Shaping a nanobody against a LytTR-type domain

An isoleucine on a loop of the target, an HTH LytTR-type domain-containing protein from Paenibacillus, stands out in this site: the starting nanobody reaches it from CDR1, CDR2 and the framework. All structures and outcomes here are computed, with each effect inferred from a predicted interface and none measured.

Target sequence: MALLSVTKDVGGKSGITNIEIGDILMLSYSKSIDRVLVHTAETIYYTIGTLTFWNEVLNNSGHNFSLVDRSNSLNLDKVVILDPTFKVAYFESNITPKSKRCIIAGYRFNEVKKSLNLINPGISIQEGY

Starting nanobody: QVQLQESGGGLVQPGGSLRLSCAASGSISNIVLMGWYRQAPGKQREQVATILGSGRTLYADSVKGRFTISRDNAKNTVYLQMNSLKPEDTAVYYCNAVTRIRGNDFDDSWGQGTQVTVSS

Modelled complex:
């Protein structure tokens, strides 16, 4: 059970919140606020730094994060459905308009799909028909 | 901007069938998900059926085996075939589309709704 210290707000007014790294669905970077957004199923948390730095830290700490485009890092262990038509990863099986989703850049899709199959051979991969 | 136009609602007897249509227009290349929702008076809007880009379909338990969602990509239209209709299916049915705005930002668009009434 590894924890990550994050904030509930951009400015840090809420202080430190510790979250389980296993609950992280994805990381994204926002230029407008200069923060890494830490996405869980319930809410978004914030930390400083770069997406590349956090991707290295988390992977060297035994997790499986992939930089799927310039602004997103995907926790491969949390993917439930992969839609190959739109190259979108979903983190739950009951998909609604509010469901968290992660776009995967076209040039990264095959590598990400291969990695997902190695980590979770039973993953539901949606193929375009 | 995506615009959604529903059609096919109406009054039908229990056990009857209706086919709803939702035509999408505008920036349709950005649509990543489409589905049908319904809202009965005094209740929250609930998911009925969803279709992913791959064609995978998801259904609410209450409609499984009776309703079928399908998509005609050439017409950018999603259909809801409703069979074995029951009075509890009475609701306004809404079409939804989720669109990619930029990067990993998404928005959703809704149609105006079409009334389905199941009554003897």
């Amino acid at each position: 059970m590894a924890l990550l210290s994050v904030t509930k707000d951009v400015g840090g007014k809420s202080g430190i919140t510790n979250i389980e790294i296993g609950d992280i669905l994805m990381l994204s970077y926002s230029k407008s606020i200069d923060r890494v957004l830490v996405h869980t199923a319930e809410t978004i948390y914030y930390t400083i730094g770069t997406l590349t730095f956090w991707n290295e830290v988390l992977n060297n700490s035994g997790h499986n994060f992939s930089l799927v485009d310039r602004s997103n890092s995907l926790n491969l262990d949390k993917v439930v459905i992969l839609d190959p038509t739109f190259k979108v990863a979903y983190f739950e099986s009951n998909i609604t308009p509010k469901s968290k989703r992660c776009i995967i850049a076209g040039y990264r899709f095959n590598e990400v799909k291969k990695s997902l199959n190695l980590i979770n051979p039973g993953i539901s991969i949606q193929e375009g028909y | 901007q995506v615009q959604l136009q529903e059609s096919g609602g109406g009054l039908v007897q229990p056990g009857g069938s209706l086919r709803l249509s939702c035509a999408a227009s505008g920036s349709i290349s950005n649509i990543v998900l489409m589905g049908w929702y319904r809202q009965a008076p005094g209740k929250q809007r609930e998911q009925v059926a969803t279709i992913l880009g791959s064609g995978r379909t998801l259904y609410a338990d209450s409609v499984k085996g009776r309703f079928t969602i399908s998509r005609d990509n050439a017409k950018n239209t999603v259909y809801l075939q409703m069979n074995s209709l029951k009075p509890e299916d009475t609701a306004v049915y809404y079409c939804n589309a989720v669109t990619r705005i930029r990067g990993n930002d998404f928005d959703d668009s809704w149609g105006q709704g079409t009334q389905v009434t199941v009554s003897s």

Numbering runs sequentially along each chain, without an antibody scheme. The isoleucine is target Ile95, and nearby target Pro97 is met by the binder's framework and CDR3. Each mutant is built from and compared with the working design, the best one up to that point. Replacements are always in the binder.

Q: What do L33D in CDR1 and R56L in CDR2 do together?

A: They are expected to enhance affinity greatly, and both enter the working design. Binder Leu33 lay against target Ile95, whereas Asp33 forms a salt bridge with target Arg101 and touches and hydrogen-bonds to target Tyr90. Binder Leu56 keeps the arginine's contact with target Gln126 but loses Ile81 and a hydrogen bond to Ser124. A carboxylate suits a cation and a hydroxyl, making Asp33 a plausible source of the gain, though neither replacement is tested alone.

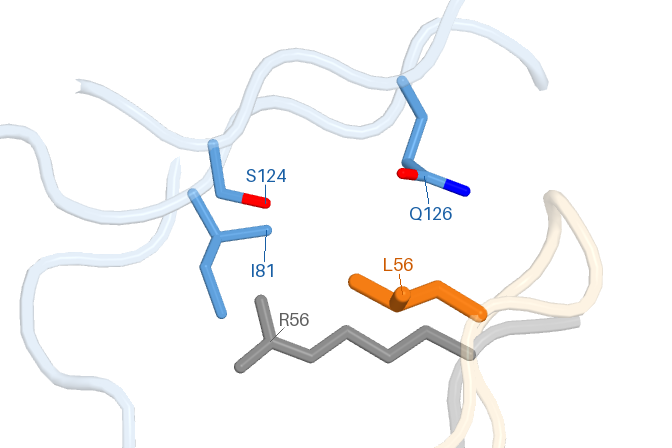
R56L beside target Ile81, Ser124 and Gln126, with the old side chain gray, the new one orange and target residues blue. The close-ups each come from a single predicted structure, whose polar contacts are dashed; only those that persist from model to model count as bonds in the text.

Q: How does the binder take D33F in CDR1 with L52Y in CDR2?

A: The pair is predicted to be strongly deleterious and is dropped. No reliable complex emerges. Phenylalanine cannot reproduce the aspartate's bonds to target Tyr90 and Arg101, and tyrosine may crowd the spot where binder Leu52 meets target Tyr90 and Ile95. Either could be responsible.

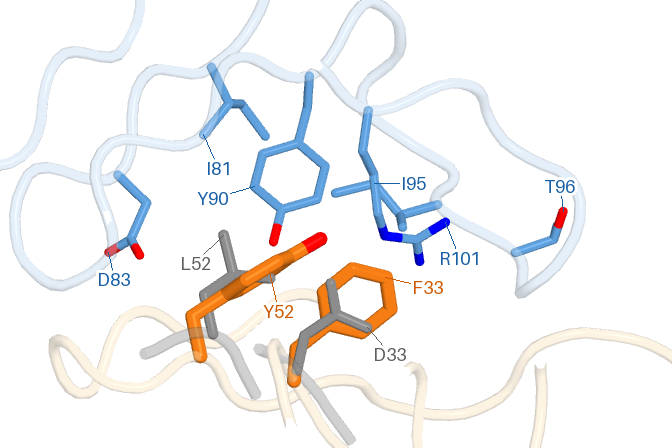
L52Y and D33F laid onto the earlier pose, near target Tyr90, Ile95 and Arg101.

Q: What comes of V32I in CDR1?

A: It is predicted to be beneficial and joins the working design. Binder Val32 only grazed target Phe86, Tyr90 and Arg101, while Ile32 settles against Phe86. The extra carbon probably lets this nonpolar side chain cover more of the aromatic ring.

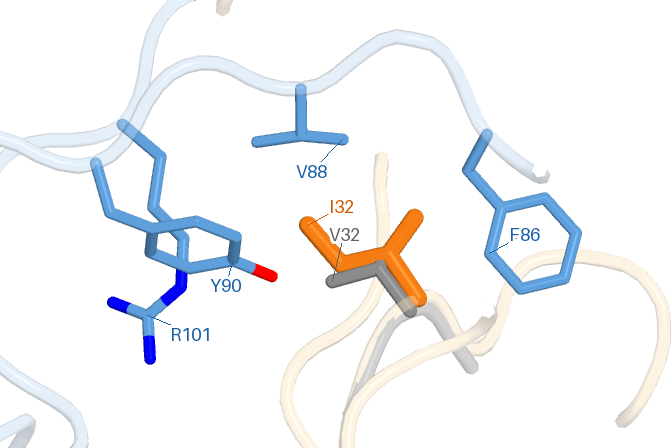
V32I with target Phe86, Val88, Tyr90 and Arg101.

Q: What about L52F in CDR2?

A: This is expected to reduce affinity sharply, so Leu52 stays. The ring keeps the leucine's contacts with target Tyr90 and Ile95 and adds Ile81, while binder Leu56 loses its own contact with Ile81. That exchange hardly explains so large a loss, though a rigid ring may fit less well than a branched chain.

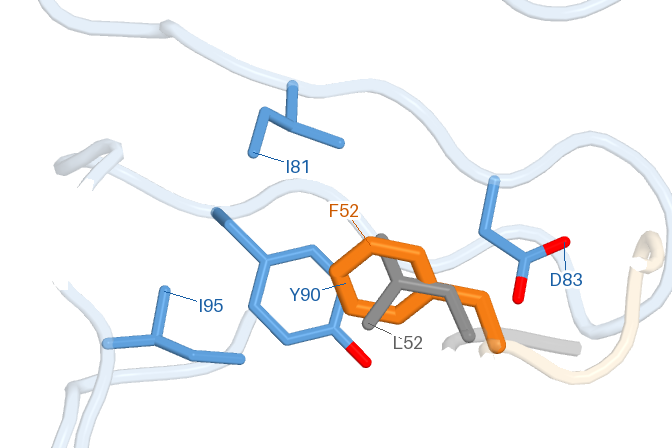
L52F among target Ile81, Asp83, Tyr90 and Ile95.

Q: What follows from L58N in CDR2 plus R100A in CDR3?

A: The combination is predicted to be neutral and is not kept. Binder Leu58 rested on target Ile81 and Ile95, but Asn58 only brushes target Ser93, Asn94 and Ile95. Binder Ala100 still touches target Ile103, as the arginine did. Elsewhere, binder Gln47 and Thr50 gain hydrogen bonds to the target's Ile95 loop as binder Tyr37 loses one, so the changes may cancel.

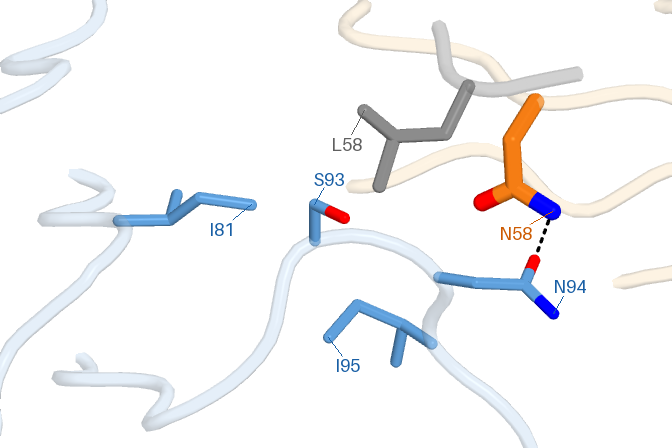
L58N next to target Ile81, Ser93, Asn94 and Ile95.

Q: How do T50W in CDR2 and F106Y in CDR3 fare?

A: A steep reduction in affinity is expected, and both are discarded. The mutant cannot be placed on the target with confidence. Binder Thr50 just reached target Ile95, and tryptophan may be too large there. Tyrosine adds a hydroxyl where binder Phe106 lay against target Arg101 and Ile103. Their effects cannot be separated.

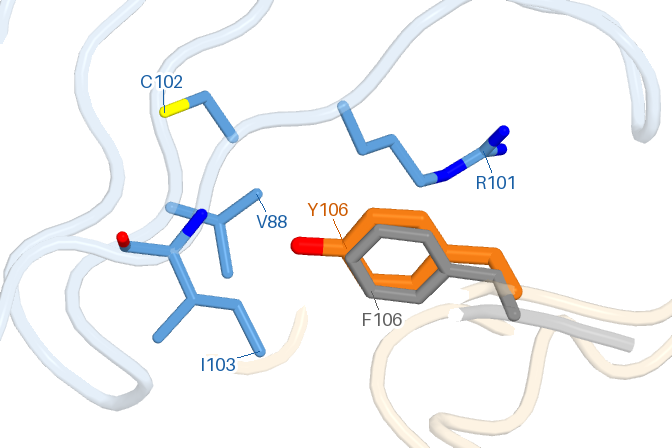
F106Y laid onto the earlier pose, by target Val88, Arg101, Cys102 and Ile103.

Q: What happens with I31L and I32R, both in CDR1?

A: Together they are predicted to be highly deleterious, and neither is retained. The modelled binding arrangement becomes uncertain. Binder Ile31 had only a glancing contact with target Phe86, whereas Ile32 sat against it. Arginine would put a positive charge on that nonpolar contact, near target Arg101, which makes it the likelier cause without clearing Leu31.

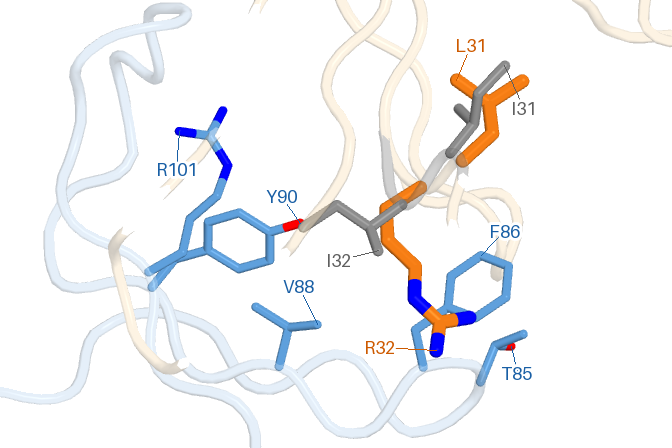
I32R and I31L laid onto the earlier pose, near target Phe86, Tyr90 and Arg101.

Q: And L58N in CDR2 paired with D107E in CDR3?

A: No real change in affinity is expected, and the working design stands. Binder Asn58 trades the leucine's nonpolar contacts for hydrogen bonds to the backbone of target Ser93 and Ile95. Binder position 107 has no lasting target contact with either acid. Both Asn58 mutants suggest that this loop can accept a polar neighbor in place of a greasy one.

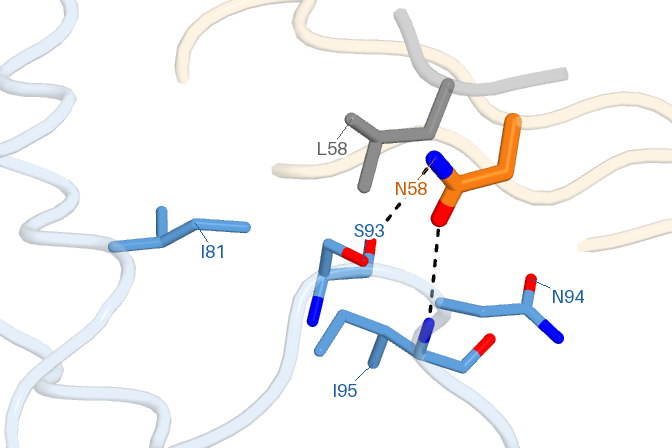
L58N with target Ile81, Ser93, Asn94 and Ile95.

Q: What is the effect of N104Y in CDR3?

A: It is predicted to be neutral, so Asn104 remains. The asparagine touches target Asn72, Cys102 and Ile103 and hydrogen-bonds to the Ile103 backbone. Tyrosine instead reaches target Met26, Ser28, Leu37 and His39, while binder Gly103 picks up a backbone hydrogen bond to target Ile103. One set of contacts seems to substitute for the other.

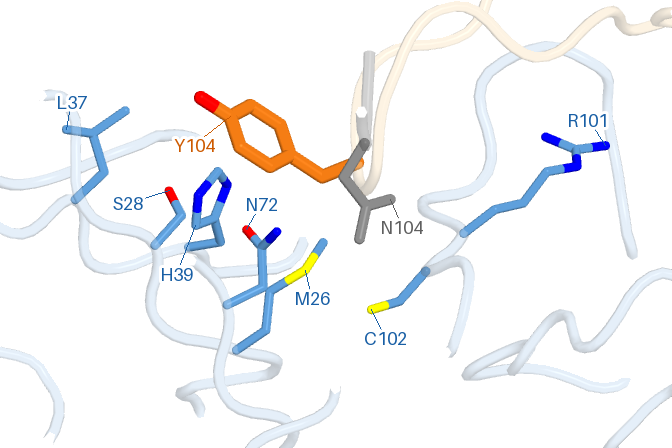
N104Y amid target Met26, Ser28, Leu37, His39, Asn72 and Cys102.

Q: Where do L56I in CDR2 and N96V in CDR3 lead?

A: Affinity is expected to stay about level, and neither is adopted. Binder Ile56 keeps the contact with target Gln126 but lets go of Ile81. Binder Val96 sits against target Pro97 as the asparagine did, so the proline ring appears to accept either small side chain.

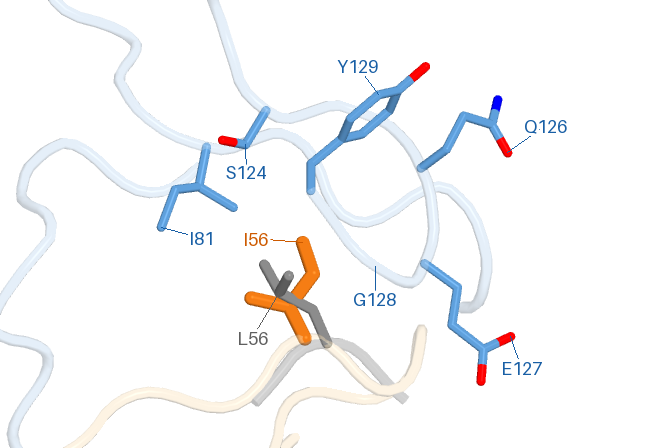
L56I close to target Ile81, Ser124 and Gln126.

Q: What results from S54R and G55A in CDR2?

A: The prediction is strongly deleterious, and the pair is set aside. No dependable pose is found. Binder Ser54 hydrogen-bonds to target Asp83 through its side chain, and to Asp83 and Thr85 through its backbone. Arginine might seem a good partner for aspartate, but its length could disrupt these close bonds. Binder Gly55 has no stable target contact, yet alanine there might strain the loop.

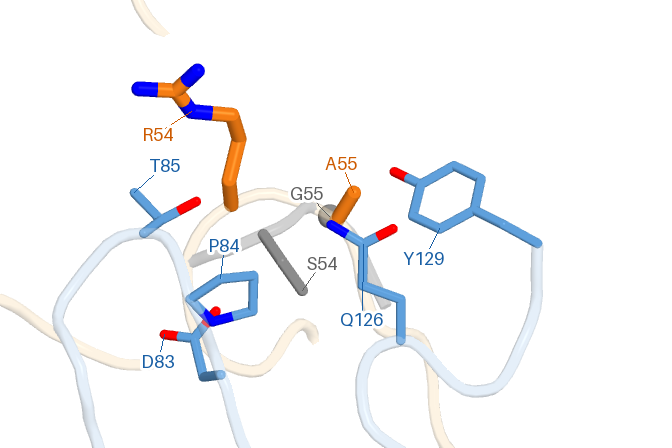
S54R and G55A laid onto the earlier pose, near target Asp83, Pro84 and Thr85.

Q: How does L56R in CDR2 work out alongside D108E in CDR3?

A: This mutant is predicted to be neutral and is not carried forward. Binder Arg56 retains the contacts with target Ile81 and Gln126 and regains its hydrogen bond to Ser124. Binder Glu108 stays against target Pro97 and adds a salt bridge to Lys98, but binder Gly53 loses its bond to target Asp83. Restoring arginine at no evident cost hints that Asp33 drove the first gain, although D108E could mask a loss.

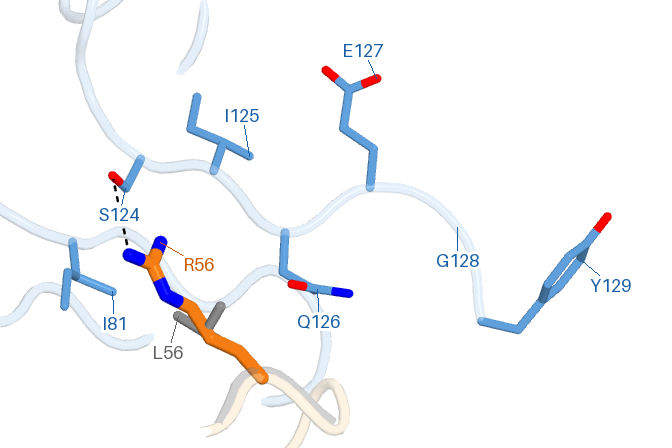
L56R alongside target Ile81, Ser124 and Gln126.

Q: What do L52F and L58I in CDR2 bring?

A: They are expected to reduce affinity greatly and are left behind. Binder Phe52 still meets target Tyr90 and Ile95, but Ile58 loses target Ile81 and only skims Ile95. The side-chain bond from binder Ser54 to target Asp83 also disappears. Since L52F alone causes a large predicted loss, it could account for this one.

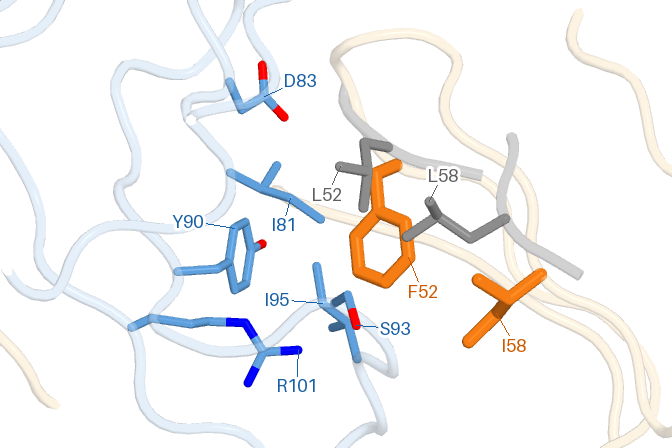
L52F and L58I with target Ile81, Asp83, Tyr90 and Ile95.

Q: How is G53F in CDR2 received?

A: It is predicted to be severely deleterious, so Gly53 stays. The mutant has no trustworthy placement on the target. Glycine brings the binder's backbone close enough to hydrogen-bond to target Asp83, and a bulky ring probably prevents that approach.

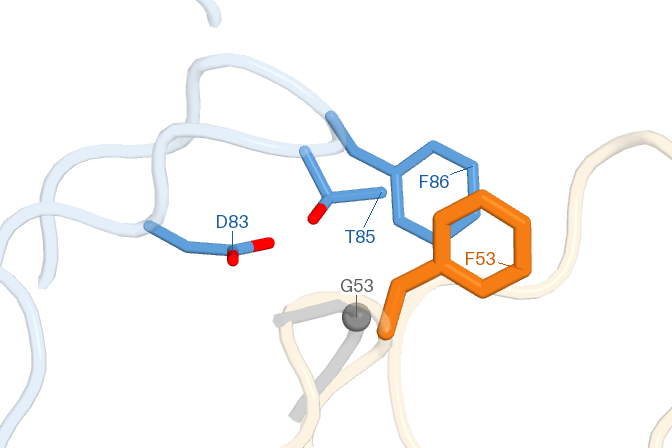
G53F laid onto the earlier pose, facing target Asp83, Thr85 and Phe86.

Q: What does G55L in CDR2 do?

A: It is expected to reduce affinity and is not kept. Unlike glycine, binder Leu55 touches target Ile81, Asp83, Tyr90, Ile95 and Gln126, but the whole binder shifts. Binder Asp33 loses its hold on target Tyr90, and binder Tyr37 its hydrogen bond to the target Ile95 backbone. The new contacts seem to be worth less than those they displace.

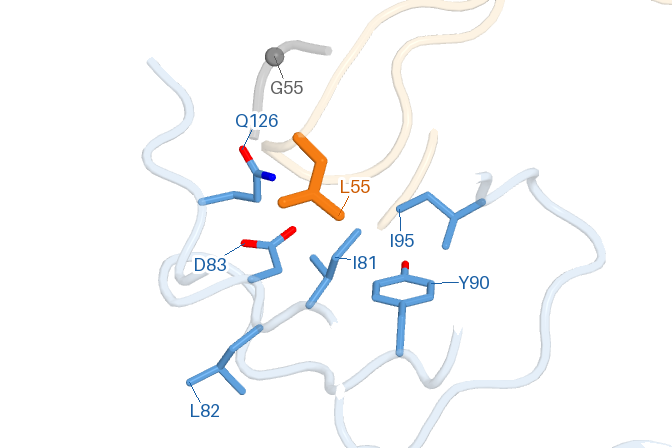
G55L near target Ile81, Asp83, Tyr90, Ile95 and Gln126, with the old binder laid onto the new pose.

The best design overall carries V32I, L33D and R56L. Its interface is modelled with confidence, and it is expected to have much greater affinity than the starting nanobody.

Final nanobody: QVQLQESGGGLVQPGGSLRLSCAASGSISNIIDMGWYRQAPGKQREQVATILGSGLTLYADSVKGRFTISRDNAKNTVYLQMNSLKPEDTAVYYCNAVTRIRGNDFDDSWGQGTQVTVSS

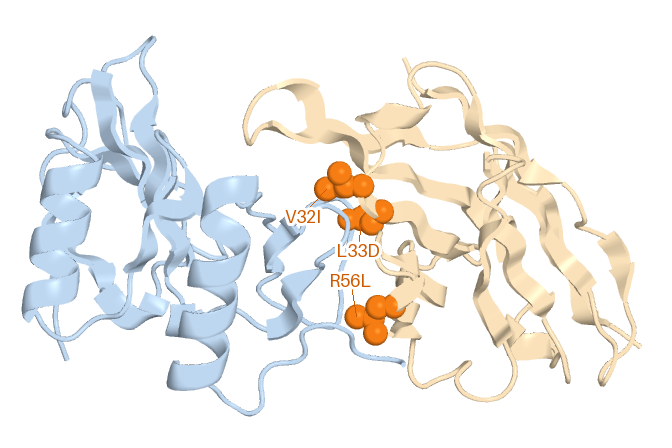
The whole final complex, with the target pale blue, the binder pale orange and side chains that differ from the start as orange spheres.

For this target, the predictions favor an aspartate at binder position 33 to meet target Tyr90 and Arg101, and a nonpolar isoleucine at 32 against target Phe86. In CDR2 they favor leucine at 52 against target Tyr90 and Ile95, followed by a compact Gly53, Ser54 and Gly55, whose first two residues hydrogen-bond to target Asp83. Binder Tyr37 and Gln47 bond to the target Ile95 backbone, Val98 and Trp110 help cover target Pro97, and Phe106 lies on target Arg101 and Ile103, though none of these is tested alone.

Binder positions 56, 58, 96, 100, 104, 107 and 108 appear more forgiving of the side chains tried. The predictions disfavor aromatic rings at 52 and 53 and leucine at 55, and, on the weaker evidence of paired replacements, arginine at 32 or 54, phenylalanine at 33 and tryptophan at 50. Extra contacts that disturb the existing fit are not favored.